Designing a minibinder for tRNA-dihydrouridine synthase B

The target is tRNA-dihydrouridine synthase B from Gammaproteobacteria.

Target sequence: MKIGQFHSDNILFLAPMAGVTDLPFRKLCKTHGVGWVVSEMVWSHKHLYETPKTQRRIDHNDEVAPKIIQIAGGDPIMLAESAVLNVDKGADIIDINMGCPAKKVCNKLAGSALMQNEQLVDEILCTVVNAVNVPVTLKIRTGWSKDNKNALKIAQIAENAGIQALTIHGRTRDQKYTGNAEYDLIAEIKQRIHIPVIANGDITTPEKAKEVLAYTQADALMIGRGAHGNPWLFQQINDFLQTGRYQPAPNLTQKLDTIIEHVKAMHSFYGDYMGVRFARKHITWYFEQVTELDLTKARQHFNKLTTPEAQIDFLAYTF

Starting binder: MLNLDKEVKNMTIEELKEKMEEFLANQLVLIYYFEHIVEHFGDVLTADEIFEIIMEKRKEVYGF

Modelled complex:
């Protein structure tokens, strides 16, 4: 897989999932065999970086390389300024989100118009590509709705604008995460454009990953919800694609060590209050992956704990 | 509605327009983040806990 000057034989991407794909999770997944990580979406406004209090958590210095920073907005000039600011802060690749699912406000202000306004898309992409000297990538969905699937046209615009890779989530924007992802349009786009295509949607197993690659001929795969409570999925996919065989699943001790590492990293990154609360959902997802134990009551109890120490002690005893 | 920060009375109209655009853009960030926090964490957090998380994000976005 190649994006501009950046190359890796690892074709797996961790999807940007707001509130979920934070720095601790990106680092954890990198140690478990993901090739590429995309940051949580950063809304572009220059004044966000001027206060000392906000700068401590937007700094890209500690990010996993290559540093792929996702930006979003509806205005060509504001998006270009955000791209420049993020490059100045250490971004190696700028990814543009054109699948922003902010319902009521995006529909009223700009978000819904992006998918239906191909002229504005062309202006945005050209403006951002011309504003920076790093690779620019684009993430889209198949279209606005089942009756308005224009992803092929957007893909052609993106290639002509100088976008260097295209990620396609196989759902329309109004589907959000309902129904099943489709791959037909992703396959068609791969045949029609020459830039790398990254397939996204419902990739939750090594078999599905192989099936999607074979069907779409995509250059890479992006994993979103399939990684919830399952950072091990990346290495399992890598091994399966390379050998055709499953590697042994992590044993209970390996699962615990990973879970403890992740929870401690969240406590350190967010501090006690937020770290404890973000850990609750990650633990819910992890417990769904632990089939060796009945963790139903443990899950309920974990969600009532209010300190980092209590969370770590409880996990150690529960396993 | 519009929460224009302090000291508007000495701004030019162009300065006020820029501040208004900045404020609206930042509200989109908070609404986007709120929707995703509720979607992913709404079953493990109370409304009060979600509110505190959003207020912490607000400090990150606005600096106050």
């Amino acid at each position: 897989m190649k994006i501009g000057q950046f190359h890796s034989d690892n074709i797996l991407f961790l999807a940007p999932m707001a509130g979920v794909t934070d720095l601790p999770f990106r680092k954890l997944c990198k140690t478990h065999g993901v090739g590429w990580v995309v940051s949580e979406m950063v809304w572009s406004h220059k004044h966000l970086y001027e206060t000392p209090k906000t700068q401590r958590r937007i700094d890209h210095n500690d990010e996993v390389a290559p540093k792929i920073i996702q930006i979003a907005g509806g205005d060509p000039i504001m998006l270009a300024e955000s791209a420049v600011l993020n490059v100045d802060k250490g971004a190696d690749i700028i990814d543009i989100n054109m699948g922003c699912p902010a319902k009521k406000v995006c529909n009223k202000l700009a978000g819904s118009a992006l998918m239906q306004n191909e002229q504005l898309v062309d202006e945005i992409l050209c403006t951002v590509v011309n504003a920076v000297n790093v690779p620019v990538t684009l993430k889209i969905r198949t279209g606005w709705s089942k009756d308005n699937k224009n992803a092929l046209k957007i893909a052609q615009i993106a290639e002509n604008a100088g976008i260097q890779a295209l990620t396609i989530h196989g759902r329309t924007r109004d589907q959000k995460y309902t129904g099943n992802a489709e791959y037909d349009l992703i396959a068609e786009i791969k045949q029609r454009i020459h830039i790398p295509v990254i397939a996204n949607g419902d990739i939750t197993t090594p078999e599905k990953a192989k099936e999607v690659l074979a069907y779409t001929q995509a250059d890479a795969l992006m994993i979103g919800r399939g990684a919830h409570g399952n950072p091990w999925l990346f290495q399992q996919i890598n091994d399966f694609l390379q050998t055709g065989r499953y590697q042994p699943a992590p044993n209970l001790t390996q699962k615990l060590d990973t879970i403890i590492e992740h929870v401690k990293a969240m406590h350190s990154f967010y501090g006690d209050y937020m770290g404890v609360r973000f850990a609750r959902k990650h633990i819910t997802w992890y417990f769904e992956q632990v089939t060796e134990l009945d963790l139903t009551k443990a899950r309920q109890h974990f969600n009532k704990l209010t300190t980092p120490e209590a969370q770590i002690d409880f996990l150690a005893y529960t396993f | 509605m519009l929460n224009l920060d302090k000291e508007v009375k000495n701004m030019t109209i162009e300065e006020l327009k820029e501040k208004m655009e900045e404020f609206l853009a930042n509200q989109l960030v908070l609404i986007y983040y709120f929707e995703h926090i509720v979607e992913h964490f709404g079953d493990v957090l109370t409304a009060d806990e979600i509110f505190e998380i959003i207020m912490e994000k607000r400090k990150e976005v606005y600096g106050f």

All structures here are computed, so every effect on binding is a prediction rather than a measurement.

Variant 1. The starting binder is the first parent sequence. Is the effect of changing its alanine 25 to leucine, glutamate 39 to isoleucine, glutamate 56 to tyrosine and glycine 63 to lysine on predicted affinity positive, negative or null? Prediction: About null, so the parent sequence stays. In a shifted pose, Leu25 meets target Trp43 and Leu109, Tyr56 reaches target Tyr270, and Lys63 lies against target Arg57 and Ile58. Losses may offset these gains: position 39 leaves target Tyr177, binder Ile37 leaves target Phe278, and binder His40 loses its hydrogen bond to the target's Ala18 backbone.

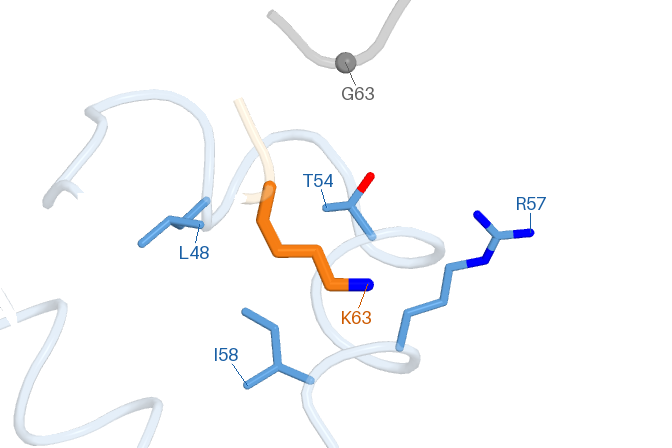
Glycine 63 to lysine near target Leu48, Thr54, Arg57 and Ile58, with the old binder overlaid on the new pose (old side chain gray, new orange, target blue). Dashes in these pictures mark polar contacts in a single prediction; the text counts only contacts that most of the models share.

Variant 2. Could glutamate 22 to glutamine, isoleucine 37 to serine, aspartate 43 to threonine and glutamate 60 to serine weaken the modeled interaction? Prediction: Yes, greatly, and the variant is dropped. In the parent sequence, Ile37 rests on target Phe278 and Asp43 forms a salt bridge with target Lys281. Losing that nonpolar bulk and negative charge may matter, but the variant cannot be placed reliably enough to tell.

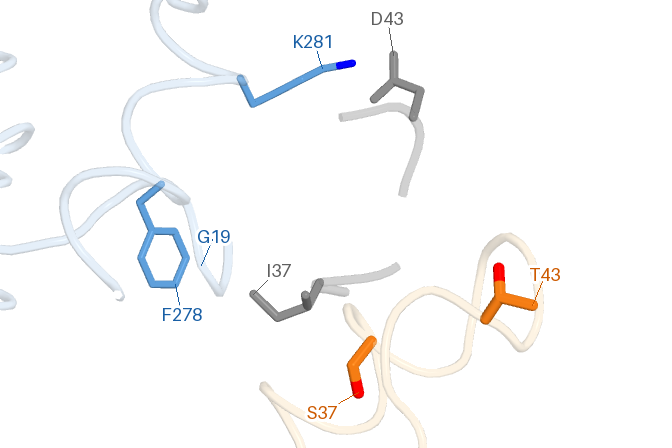
Aspartate 43 to threonine and isoleucine 37 to serine, overlaid on the parent pose near target Gly19, Phe278 and Lys281.

Variant 3. Is tighter or looser binding expected after glutamate 35 to glutamine and histidine 36 to tyrosine? Prediction: Looser, so neither is kept. Binder Glu35 only grazes the target, while His36, on the same helix, sits against target Ala18. A larger ring might crowd that target loop, although the variant's placement is uncertain.

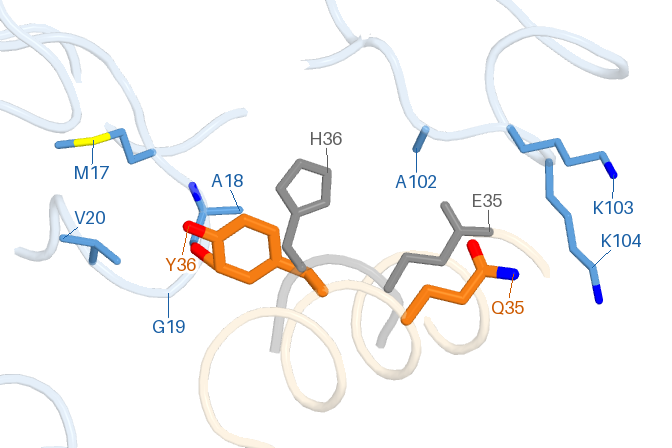
Histidine 36 to tyrosine and glutamate 35 to glutamine near target Ala18, Ala102, Lys103 and Lys104.

Variant 4. Do glutamate 39 to valine and glycine 63 to threonine strengthen the binder's predicted hold? Prediction: No, binding stays roughly where it was, and the parent sequence remains. Thr63 settles against target Thr51, while the contact with target Tyr177 and binder His40's hydrogen bond to target Ala18 disappear again. Neither lost interaction seems essential.

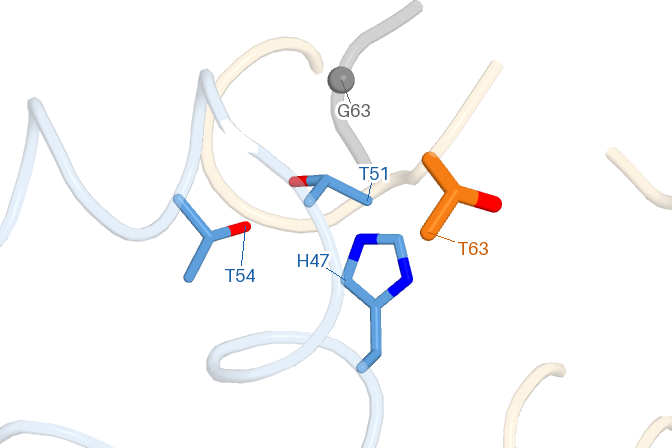
Glycine 63 to threonine beside target His47, Thr51 and Thr54.

Variant 5. If tyrosine 33 to glutamine and glutamate 60 to serine were the only differences from the parent sequence, would modeled binding remain the same? Prediction: No, it would fall sharply, so both are discarded. Both original residues merely brush the target, and the variant has no dependable pose, so contacts do not explain the loss.

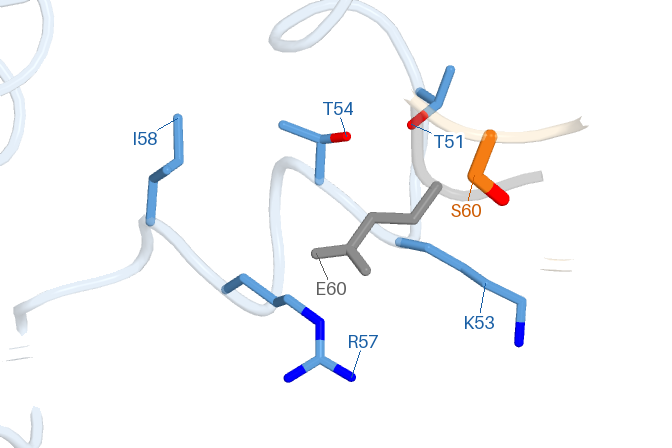
Glutamate 60 to serine near target Thr54, Arg57 and Ile58.

Variant 6. Do phenylalanine 41 to glutamine and tyrosine 62 to leucine reduce predicted affinity? Prediction: Yes, they reduce it, and neither carries forward. Binder Phe41 nestles among target Gly19, Val20, Phe278 and Lys281, whereas binder Tyr62 hardly reaches target Leu48. A polar amide may suit the largely nonpolar site of Phe41 poorly, though no reliable structure confirms this.

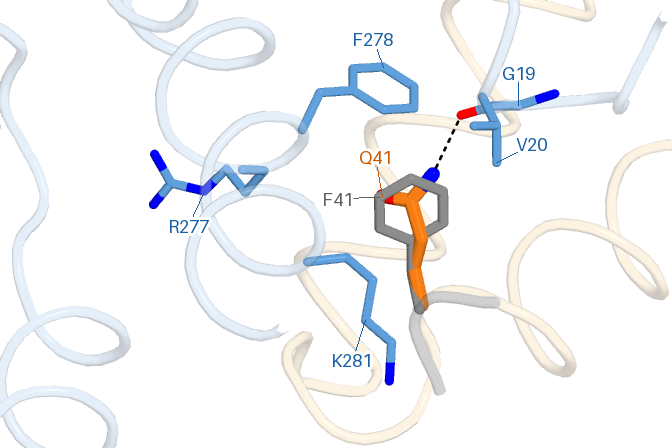
Phenylalanine 41 to glutamine among target Gly19, Val20, Phe278 and Lys281.

Variant 7. Is the computed effect of leucine 28 to glutamate, valine 29 to isoleucine, glutamate 35 to glutamine and glutamate 52 to aspartate on affinity positive, negative or null? Prediction: Essentially null, leaving the parent sequence in place. Position 28 gives up its packing against target Trp43 and Leu109, and position 35 remains peripheral. Perhaps in compensation, Ile29 reaches target His45 as well as Trp43, and Asp52 gains a hydrogen bond to target Tyr273.

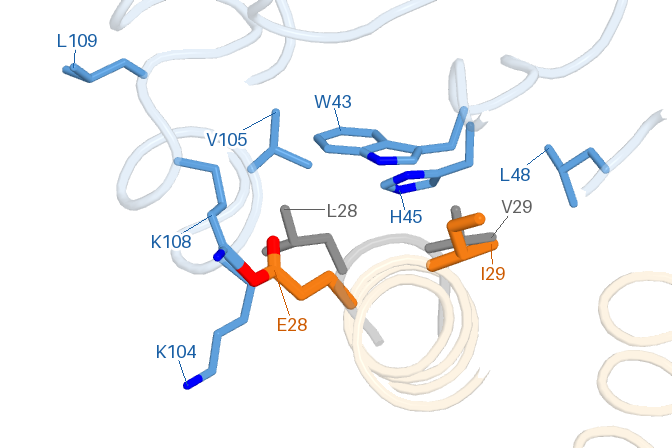
Leucine 28 to glutamate and valine 29 to isoleucine near target Trp43, His45, Lys104 and Leu109.

Variant 8. Could glutamate 22 to aspartate, tyrosine 32 to phenylalanine, phenylalanine 41 to isoleucine and leucine 45 to phenylalanine weaken the predicted interaction? Prediction: Yes, severely, and the variant is set aside. Each substitution looks conservative, yet each alters a contacting residue, including binder Tyr32 against target Ala18, Met41 and Cys100, and binder Leu45 against target Arg277. Shape may matter as much as chemical class, but no trustworthy pose emerges to show where the fit fails.

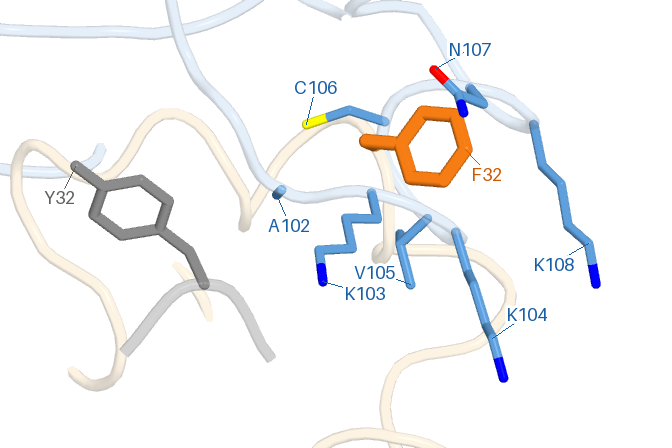
Tyrosine 32 to phenylalanine, superimposed on the parent pose, with target Ala102 through Lys108.

Variant 9. Tighter or looser modeled binding after asparagine 26 to aspartate, valine 29 to phenylalanine, histidine 36 to glutamate and valine 44 to aspartate? Prediction: Much looser, so the parent sequence stands. Binder Val29 originally touches target Trp43, and binder Val44 fits against target Arg280, Lys281 and Asn303. Even basic residues offer nonpolar stretches of side chain, which valine may suit better than aspartate. With four substitutions and an unresolved pose, that remains a guess.

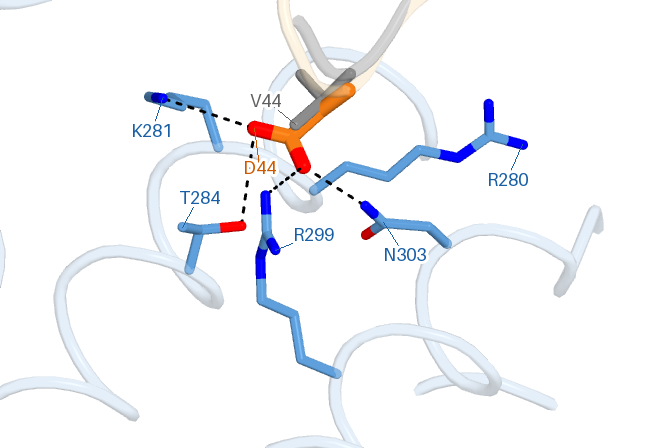
Valine 44 to aspartate near target Arg280, Lys281, Thr284 and Asn303.

Variant 10. Do glutamate 39 to aspartate and histidine 40 to tyrosine strengthen the binder's computed grip? Prediction: Yes, greatly, and this variant becomes the parent sequence. Tyr40 keeps the histidine's contact with target Val20 and adds target Met17, His228 and Trp285, while the hydrogen bonds to target Ala18 and Lys281 disappear. The larger ring plausibly fills this pocket better, although the two substitutions are not tested separately. Asp39 lets go of target Tyr177. Elsewhere, binder Glu21 gains a salt bridge with target Lys104, and binder Leu28 leaves target Leu109.

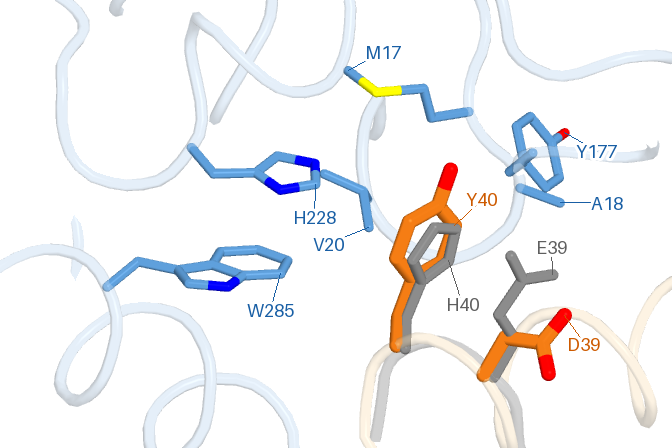
Histidine 40 to tyrosine and glutamate 39 to aspartate with target Met17, Val20, Tyr177, His228 and Trp285.

Variant 11. If tyrosine 32 to phenylalanine, histidine 36 to glutamate, tyrosine 40 to aspartate and valine 44 to aspartate were the only changes to this parent sequence, would predicted binding hold steady? Prediction: No, it would drop steeply, and none is retained. The variant finds no convincing placement. Asp40 replaces the ring lying against target Met17, Val20 and Trp285 with a short, charged group that is probably costly to bury, but the other substitutions also disturb contacting positions.

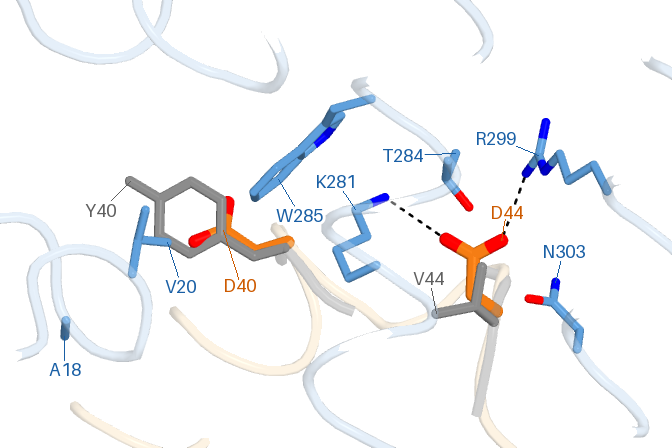
Tyrosine 40 to aspartate and valine 44 to aspartate near target Val20, Lys281, Trp285 and Asn303.

Variant 12. Do glutamate 21 to methionine, tyrosine 32 to arginine, glutamate 49 to lysine and tyrosine 62 to threonine lower the expected affinity? Prediction: Yes, by a wide margin, so the parent sequence is unchanged. Binder Glu21 pairs with target Lys104, and binder Glu49 with target Arg277 and Arg280. The variant removes both acids and adds positive charge, including at position 32, which faces target Met41 and Val105. Repulsion and buried charge are plausible causes, though the new pose is unreliable.

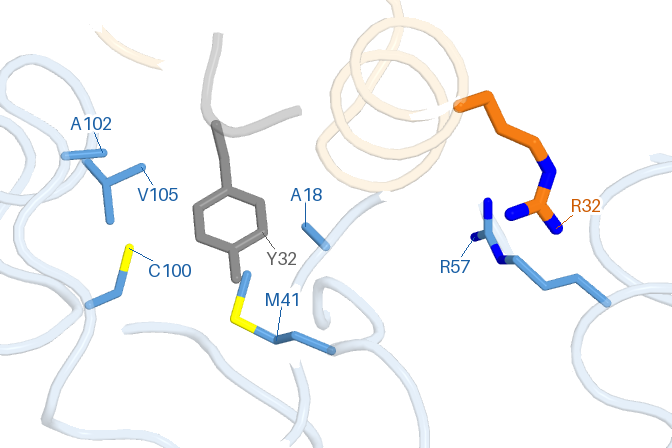
Tyrosine 32 to arginine, overlaid on the parent pose near target Ala18, Met41, Cys100 and Val105.

Variant 13. Is the effect of glutamate 21 to methionine and phenylalanine 41 to leucine on modeled affinity positive, negative or null? Prediction: Strongly negative, and both are dropped. Methionine cannot form the salt bridge with target Lys104, and leucine offers target Phe278 no flat aromatic face. Either loss could contribute, and the variant's position on the target is unclear.

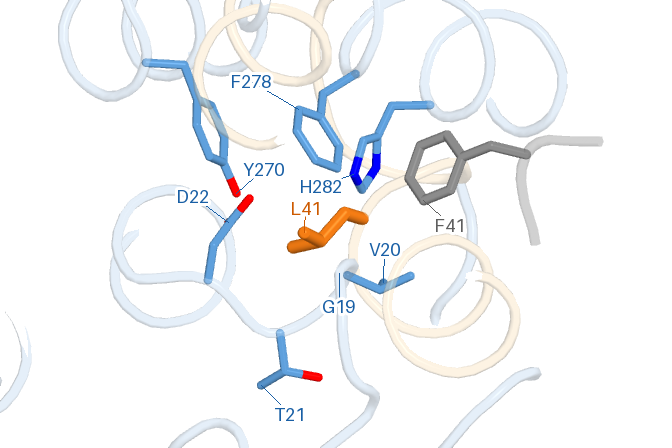
Phenylalanine 41 to leucine, superimposed on the parent pose near target Gly19, Val20 and Phe278.

Variant 14. Could lysine 17 to isoleucine, tyrosine 32 to isoleucine, tyrosine 40 to tryptophan and glutamate 52 to glutamine weaken the computed interaction? Prediction: Unlikely; they should strengthen it, and all are kept. Trp40 retains the tyrosine's partners, adds target Arg225 and hydrogen bonds to the target's Ala18 backbone. Ile32 trades target Ala18, Met41 and Cys100 for Trp43 while keeping Val105. Gln52 stays against target Tyr273, and position 17 still makes no lasting contact. Binder Glu35 also gains hydrogen bonds to the backbone of target Lys103 and Lys104. A fuller pocket and these new bonds may help, but no single substitution can be credited.

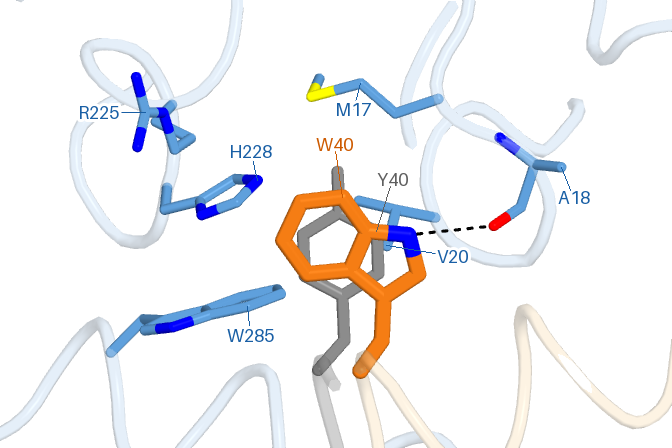
Tyrosine 40 to tryptophan among target Met17, Ala18, Val20, Arg225, His228 and Trp285.

Variant 14 is the best design overall, predicted to bind far better than the starting binder. It differs from the start at Ile17, Ile32, Asp39, Trp40 and Gln52.

Final binder: MLNLDKEVKNMTIEELIEKMEEFLANQLVLIIYFEHIVDWFGDVLTADEIFQIIMEKRKEVYGF

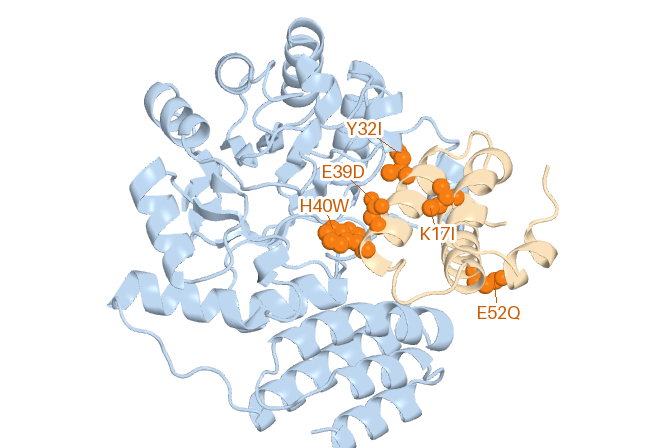
The final complex, with the target pale blue, the binder pale orange and side chains that differ from the start as orange spheres.

The predictions favor a binder with two neighboring aromatic residues: a large ring at position 40, lying against target Met17, Val20, His228 and Trp285, and phenylalanine at 41, against target Phe278. The best model also has nonpolar side chains at binder positions 28, 29 and 32 around target Trp43, and at 37 and 53 against target Phe278. Acids at binder positions 21, 43 and 49 pair with target Lys104, Lys281, Arg277 and Arg280. Binder positions 39, 52 and 63 appear tolerant.

The predictions disfavor variants that replace binder Phe41 or His36, put aspartate at 40 or 44, put arginine at 32, or remove the acids that form those salt bridges. Each of these substitutions comes in company with others, so the cautions are inferences from combinations.